Q: The target is a nucleotidyltransferase domain-containing protein from Vulcanisaeta.

Target sequence: MNIEEVILEATKIVTPSPEEKVKVMNVANDILKLLTSELLKRNYRNFDVTIQGSVAKDTWLPGDRDIDIFIVLSRDYFNMIKDGSIINDLIGIAVENNINWNIKYAQHPYIQFLIDDFEIDVVPCIRINLVRNH

Starting minibinder sequence: MPKEDLERIREILLDLAEAVENGDYDRMPELSEELDEVFDKYEDFTEEDIEELEEDFDEAEEEVPVNFSLPMRLGNGIPIYIEIQGEEEDEENQ

Folding the sequences together gives this model.
């Protein structure tokens, strides 16, 4: 097996098919809707749930096929992000909906939902809105 | 937050916006790493740090090349989602 064949085979392993990408995005959109409704039920306000997919990562971090969902929260939630309250609420949402989950760590924890063979990172974060001065 | 860090963060973010505007995506990993190096100085951003970032950016005179959003999963702090907004080019017509 020459090096071109090895590189091609590795690329296939890391890069999902177009059909798999559509399926992953459908799952991610379903989770986005679930998170939005469940957070509203828990009296969260001033938030957005957005998908940052492998497409954005393929622009500058090629080969990563994980999907990130960001819960973009106003700074009113700063203390709840810091003390883990939001992560605890996300665990509750996962448990109530029979979704397997892991807690993942970088410098700050986030939750990973495990749905079929997909790993979906769910990251609470603080919105920093930098607006051009006039 | 020290003014040096505010200024450095603003400089990197504007360079990221310029890279996006020019389609120079090969620069994005390097610029993101530079931003991570500044953020590594901090255990967490406080609410005051965030306010200072927003005020510094609002008061600065540099043009924003393009609107973009940058999710940051930093090793040393609370995850942040940076949204940069410049002036939209709308044709004003009566």
């Amino acid at each position: 097996m020459n090096i071109e064949e090895v590189i091609l085979e590795a690329t296939k392993i890391v890069t999902p098919s177009p059909e798999e990408k559509v399926k992953v995005m459908n799952v991610a959109n379903d989770i986005l809707k679930l998170l939005t409704s469940e957070l509203l039920k828990r009296n969260y306000r001033n938030f957005d749930v957005t998908i940052q997919g492998s497409v954005a990562k393929d622009t500058w971090l090629p080969g990563d096929r994980d999907i990130d969902i960001f819960i973009v929260l106003s700074r009113d939630y700063f203390n709840m992000i810091k003390d883990g309250s939001i992560i605890n609420d996300l665990i509750g949402i996962a448990v109530e909906n029979n979704i397997n989950w892991n807690i993942k760590y970088a410098q700050h924890p986030y939750i990973q939902f495990l749905i079929d063979d997909f790993e979906i990172d769910v990251v609470p974060c603080i919105r920093i809105n930098l607006v051009r001065n006039h | 937050m020290p003014k040096e860090d505010l200024e450095r963060i603003r400089e990197i973010l504007l360079d990221l916006a310029e890279a996006v505007e020019n389609g120079d995506y090969d620069r994005m990993p390097e610029l993101s790493e530079e931003l991570d190096e500044v953020f590594d100085k901090y255990e967490d951003f406080t609410e005051e740090d965030i306010e200072e970032l927003e005020e510094d950016f609002d008061e600065a005179e540099e043009e924003v090349p393009v609107n973009f959003s940058l999710p940051m999963r930093l090793g040393n702090g609370i995850p942040i989602y940076i949204e940069i907004q410049g002036e939209e080019e709308d044709e004003e017509n009566q």

A: Every structure and binding outcome here is a computational prediction, and none comes from an assay.

Q: The first design pairs L53F with P79Q. The binder's Leu53, in helix 3, grazes target Ile128 and Leu130, while Pro79, in strand 2, rests against target His108, Val123 and Cys125. Are the mutations predicted to help, hinder or neither?

A: They hinder, so the starting design remains the parent sequence. Phe53 makes fuller contact with Ile128 and Leu130. Gln79 keeps a backbone hydrogen bond to target Ile126 but trades His108 for Phe70. A polar amide may suit this largely nonpolar pocket poorly, though either mutation could be responsible.

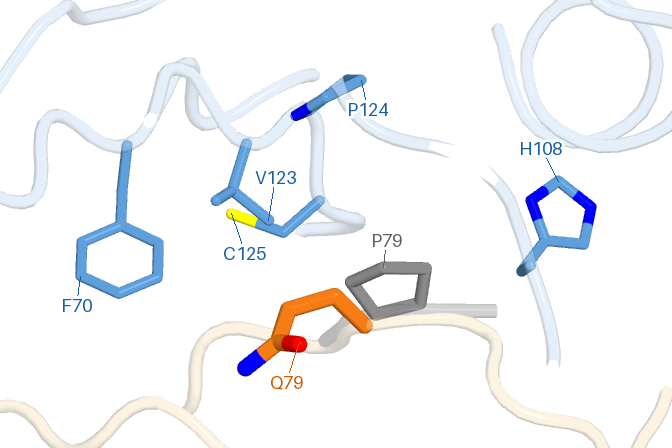
P79Q, with the old side chain gray, the new one orange, and target Phe70, His108, Val123, Pro124 and Cys125 blue. In every panel, a dashed line is a polar contact in that particular model; the text goes by what most predictions agree on, which may be fewer bonds.

Q: The binder's Glu33, in helix 2, has no steady target contact. Is predicted binding enhanced by E33Q?

A: No, it is essentially unaltered, and the parent sequence stays. Gln33 makes no lasting contact either, so the charge here probably matters little.

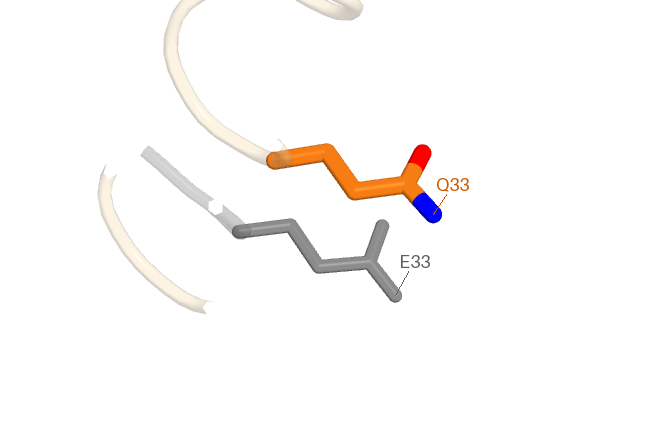
E33Q, with no target residue near enough to draw.

Q: The binder's loop residue Phe45 brushes target Phe78 and Ile128, and Leu70, in strand 1, has no stable contact. Is modelled binding tighter or looser after F45V and L70A?

A: Looser, and both are dropped. Val45 only skims Phe78, Ala70 stays off the target, and the binder's Arg73 loses its salt bridge to target Asp68. Shrinking two hydrophobic side chains may weaken the binder's own packing.

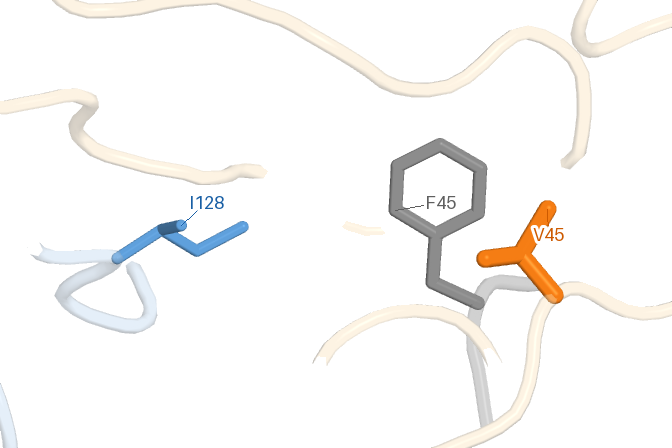
F45V beside target Ile128.

Q: Would L70V with I82D disrupt predicted binding? The binder's Leu70 is off the interface, and Ile82, in strand 2, leans on target Leu130.

A: Yes, severely, and neither is kept. No reliable bound arrangement emerges, so new contacts cannot be described. Putting a charged carboxylate against a leucine is a plausible cause, but Val70 may contribute.

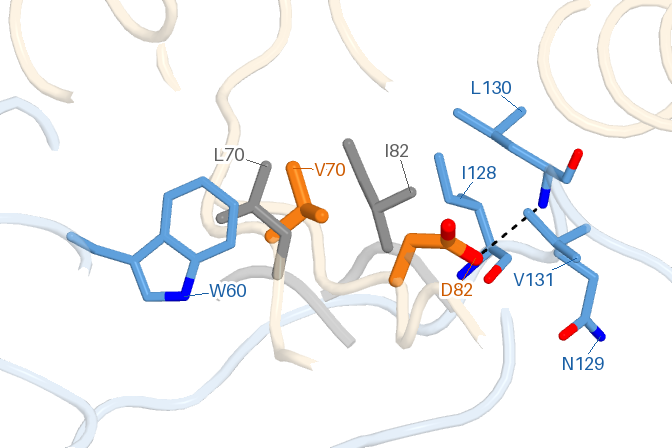
I82D and L70V, with target Trp60, Ile128, Asn129, Leu130 and Val131.

Q: In the binder's helix 3, Asp58 lightly touches target Val131, Arg132 and Asn133, while Glu59 has no steady partner. What is the predicted verdict on D58A with E59Q?

A: Neither help nor hindrance, really, so the parent sequence is unchanged. Ala58 forms a backbone hydrogen bond with Asn133, and Gln59 remains uninvolved. The two negative charges seem dispensable in this setting.

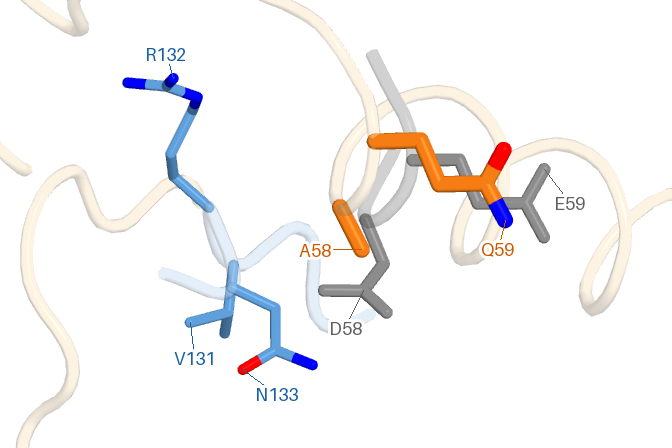
D58A and E59Q near target Val131, Arg132 and Asn133.

Q: In the binder's strand 2, Ile80 lies against target Ile128. Glu83 forms a salt bridge with target Arg127 and backbone hydrogen bonds with Ile128 and Leu130. Do I80P and E83S enhance computed binding?

A: No, it is greatly diminished, and both are discarded. The binder shifts, and neither new residue holds a steady contact. Proline tends to distort strands, and serine cannot replace the salt bridge, so either could undermine the pairing of this strand with the target's.

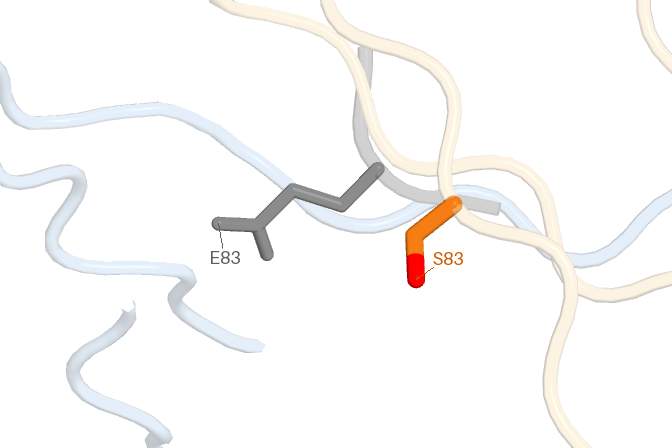
E83S, with the old binder laid onto the new pose and no target residue near enough to draw.

Q: The binder's Ile84, also in strand 2, sits against target Leu130. Tighter or looser predicted binding after I84V?

A: Tighter, and this design becomes the parent sequence. Val84 only grazes Leu130. Binder Asp44 gains contact with target Phe78 and binder Glu83 with target Asn129, while helix 3 loses some packing. Valine suits strands, and its smaller size may let the neighbors settle, but the contacts do not clearly explain the gain.

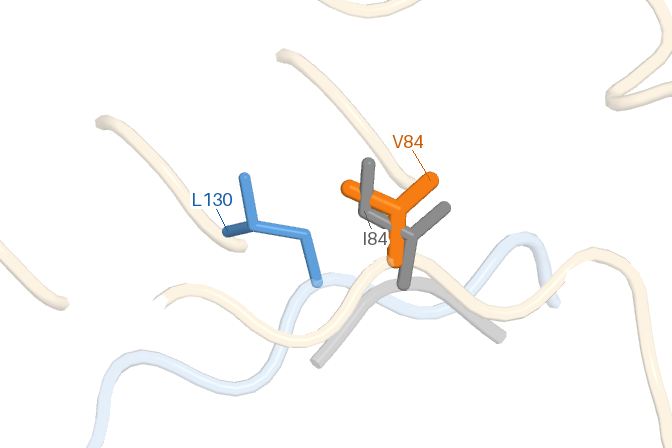
I84V beside target Leu130.

Q: The binder's loop residue Asp44 now rests on target Phe78. Would D44N disrupt binding in the model?

A: Yes, and Asp44 stays. Asn44 has no steady target contact. The two side chains are similar in size, so charge may matter, especially as Asp44 pairs with target Lys82 in the starting design.

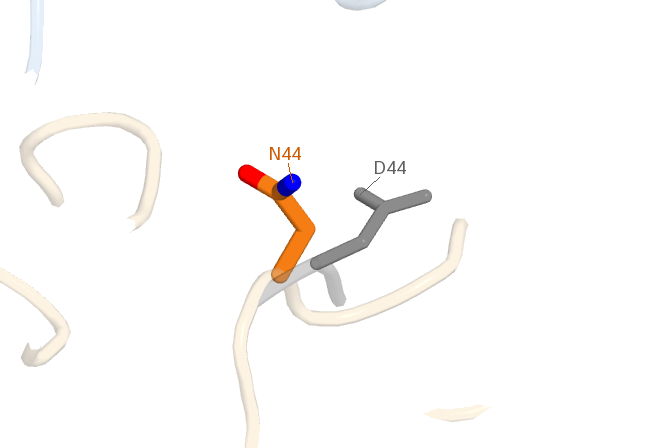
D44N, with the old binder laid onto the new pose and no target residue close enough to show.

Q: In the binder's loops, Glu61 has no lasting contact and Glu87 brushes target Arg132. Are E61L and E87S expected to be a help, a hindrance or neither?

A: A hindrance, so neither carries forward. Leu61 reaches target Leu130 and Val131, and Ser87 skims Asn133. However, binder Phe57 loses target Val131, and binder Val64 loses Arg132. The leucine may displace existing packing, or removing negative charge near Arg132 may be costly.

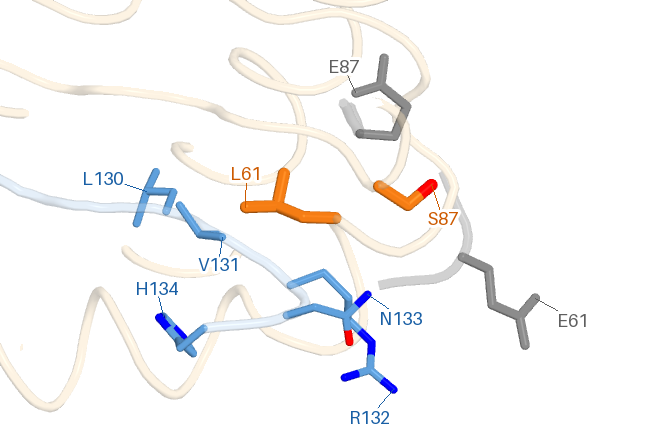
E87S and E61L, with target Leu130, Val131, Arg132, Asn133 and His134.

Q: The binder's Glu54, in helix 3, now only grazes target Asn129 and Leu130. Glu83 lies against target Arg127 and Asn129, with its salt bridge and backbone bonds intact. Is modelled binding enhanced by E54P with E83D?

A: No, it falls sharply, and the parent sequence stands. The binder shifts, and Pro54 has no steady contact. The shorter Asp83 keeps the salt bridge and backbone bonds but loses the packing. A proline distorting helix 3 is a likely cause, though its effect is not isolated.

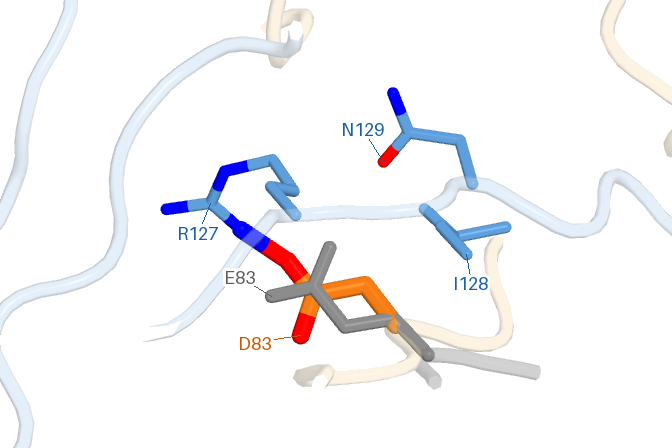
E83D with target Arg127, Ile128 and Asn129.

Q: The binder's loop residue Glu63 makes glancing contact with target Arg132. Is binding predicted to be tighter or looser after E63S?

A: Looser, so Glu63 is retained. Ser63 makes no steady contact, and the binder's Asp44 and Glu83 lose their packing against target Phe78 and Asn129, respectively. Even a loosely placed negative charge may be useful near Arg132.

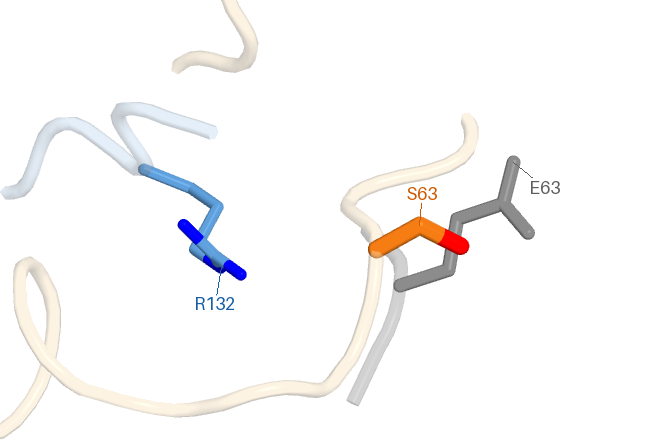
E63S near target Arg132.

Q: The binder's Glu47, in helix 3, lies against target Arg75, and Ala60, in a loop, just reaches target His134. Would E47V with A60L disrupt predicted binding?

A: No, they enhance it, and both join Val84 in the parent sequence. Val47 contacts target Phe78 as well as Arg75. Leu60 lies along target Arg132 and hydrogen-bonds to it through its own backbone. Binder Ile50 and Glu54 also regain target Ile128 and Leu130, respectively. Nonpolar side chains probably suit the phenyl ring and the arginines' hydrocarbon stems, but the credit cannot be divided between the mutations.

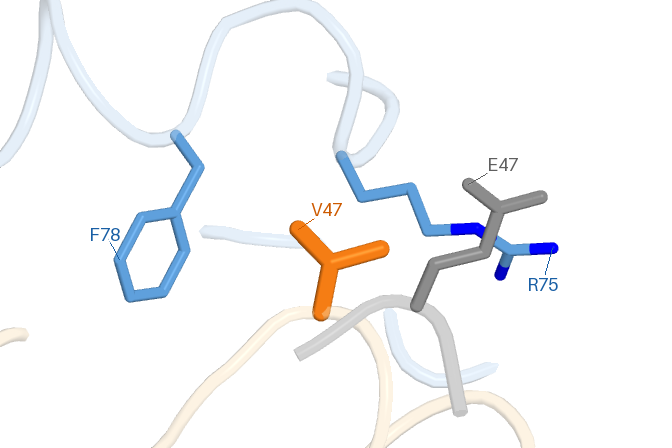
E47V with target Arg75 and Phe78.

Q: The binder's Glu63 still brushes target Arg132, and Pro79 nestles against target His108, Val123 and Cys125. What is the computed verdict on E63P with P79L?

A: A hindrance, and both are set aside. Pro63 still grazes Arg132, while Leu79 keeps the backbone bond to target Ile126 but loses Val123. Binder Tyr81 loses target Thr50, and binder Gln85 loses its backbone bond to Arg132. Leucine may unsettle the strand, though Glu63's charge is gone too.

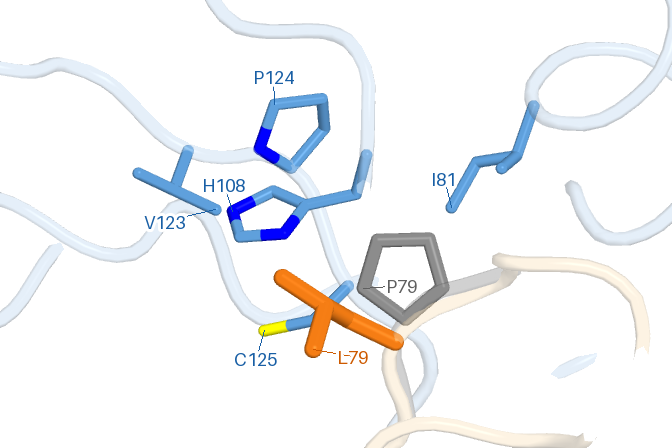
P79L among target Ile81, His108, Val123, Pro124 and Cys125.

Q: With the binder's Pro79 in that pocket and Ile80 against target Ile128, does P79L with I80V enhance predicted binding?

A: No, it is diminished, and the parent sequence holds. Val80 keeps the Ile128 contact, while Leu79 exchanges target Val123 for Phe70. Binder Tyr81 again loses target Thr50, suggesting that the larger leucine nudges the strand, although the smaller Val80 could also cost something.

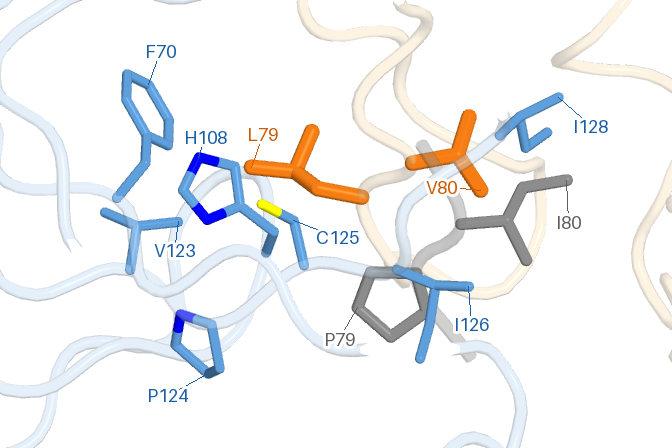
P79L and I80V, with target Phe70, His108, Val123, Cys125, Ile126 and Ile128.

Q: The binder's Arg73, in strand 1, now only skims target Ala106, His108 and Tyr110, and Pro79 occupies its pocket. Tighter or looser modelled binding after R73V with P79L?

A: Looser, so neither is adopted. Val73 meets target Gln107, and Leu79 again touches target Phe70 instead of Val123. Binder Phe45 and Ile78 gain contact with target Phe78, but binder Tyr81 loses target Thr50. The added hydrophobic contacts apparently do not compensate for replacing the proline, the arginine or both.

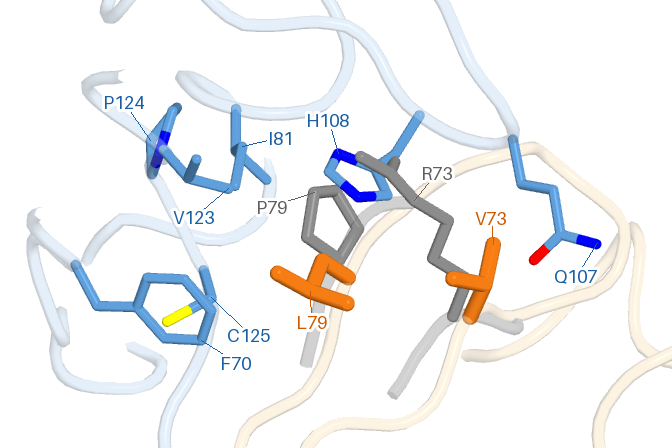
P79L and R73V, with target Phe70, Gln107, His108, Val123 and Cys125.

Q: The binder's Glu87 now has a salt bridge and a backbone bond with target Arg132, and touches Asn133. Pro79 sits as before. Would P79L with E87D disrupt computed binding?

A: Yes, and both are left out. Asp87 keeps the salt bridge but loses the backbone bond and Asn133. Leu79 retains the pocket contacts and adds target Trp60, yet binder Tyr81 loses target Thr50 and binder Gln85 loses its backbone bond to Arg132. That recurring Thr50 loss suggests proline seats the strand better, although P79L never appears alone.

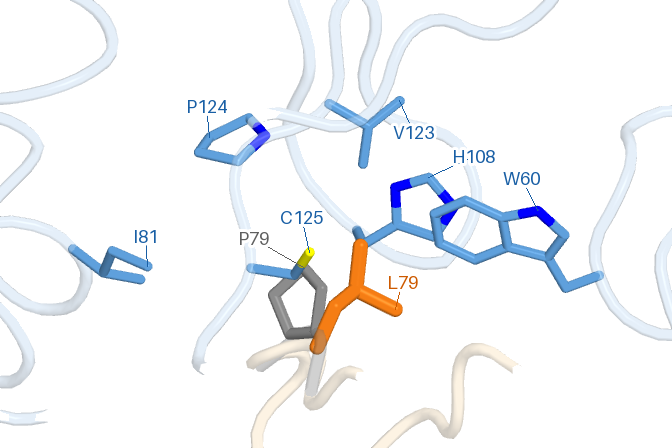
P79L with target Trp60, Ile81, His108, Val123, Pro124 and Cys125.

Q: Which design is best overall?

A: The one carrying E47V, A60L and I84V. Its predicted binding is far better than the starting design's, and its interface is modelled with confidence.

Final sequence: MPKEDLERIREILLDLAEAVENGDYDRMPELSEELDEVFDKYEDFTVEDIEELEEDFDELEEEVPVNFSLPMRLGNGIPIYIEVQGEEEDEENQ

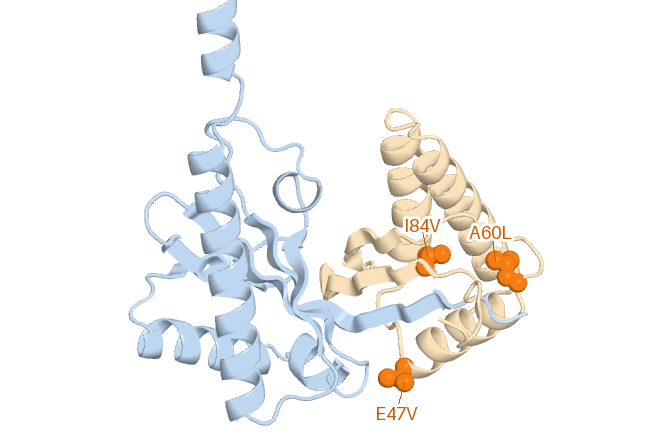
The final complex, with the target pale blue, the binder pale orange and side chains that differ from the start as orange spheres.

Q: What does this target want from a binder?

A: The predictions favor a strand whose backbone pairs with target Ile126, Ile128, Leu130 and Arg132, through binder positions 79, 81, 83, 85 and 87. Along it, they favor compact Pro79 against target His108, Val123 and Cys125, aromatic Tyr81 against target Thr50, Phe70 and Val72, and glutamates at 83 and 87 for target Arg127 and Arg132. Binder positions 80, 82 and 84 appear to suit branched hydrophobic residues, with valine preferred to isoleucine at 84.

Beside the strand, the favored design sets binder Val47, Ile50, Phe57 and Leu60 against target Phe78, Ile128, Leu130 and Arg132, respectively, while binder Glu54 forms a salt bridge with target Arg75.

The predictions disfavor neutralizing binder Asp44 or Glu63. On evidence from paired mutations, they also argue against replacing Pro79 with leucine or glutamine, putting a charge at 82, shortening Glu83 or Glu87, and introducing proline at 54 or 80.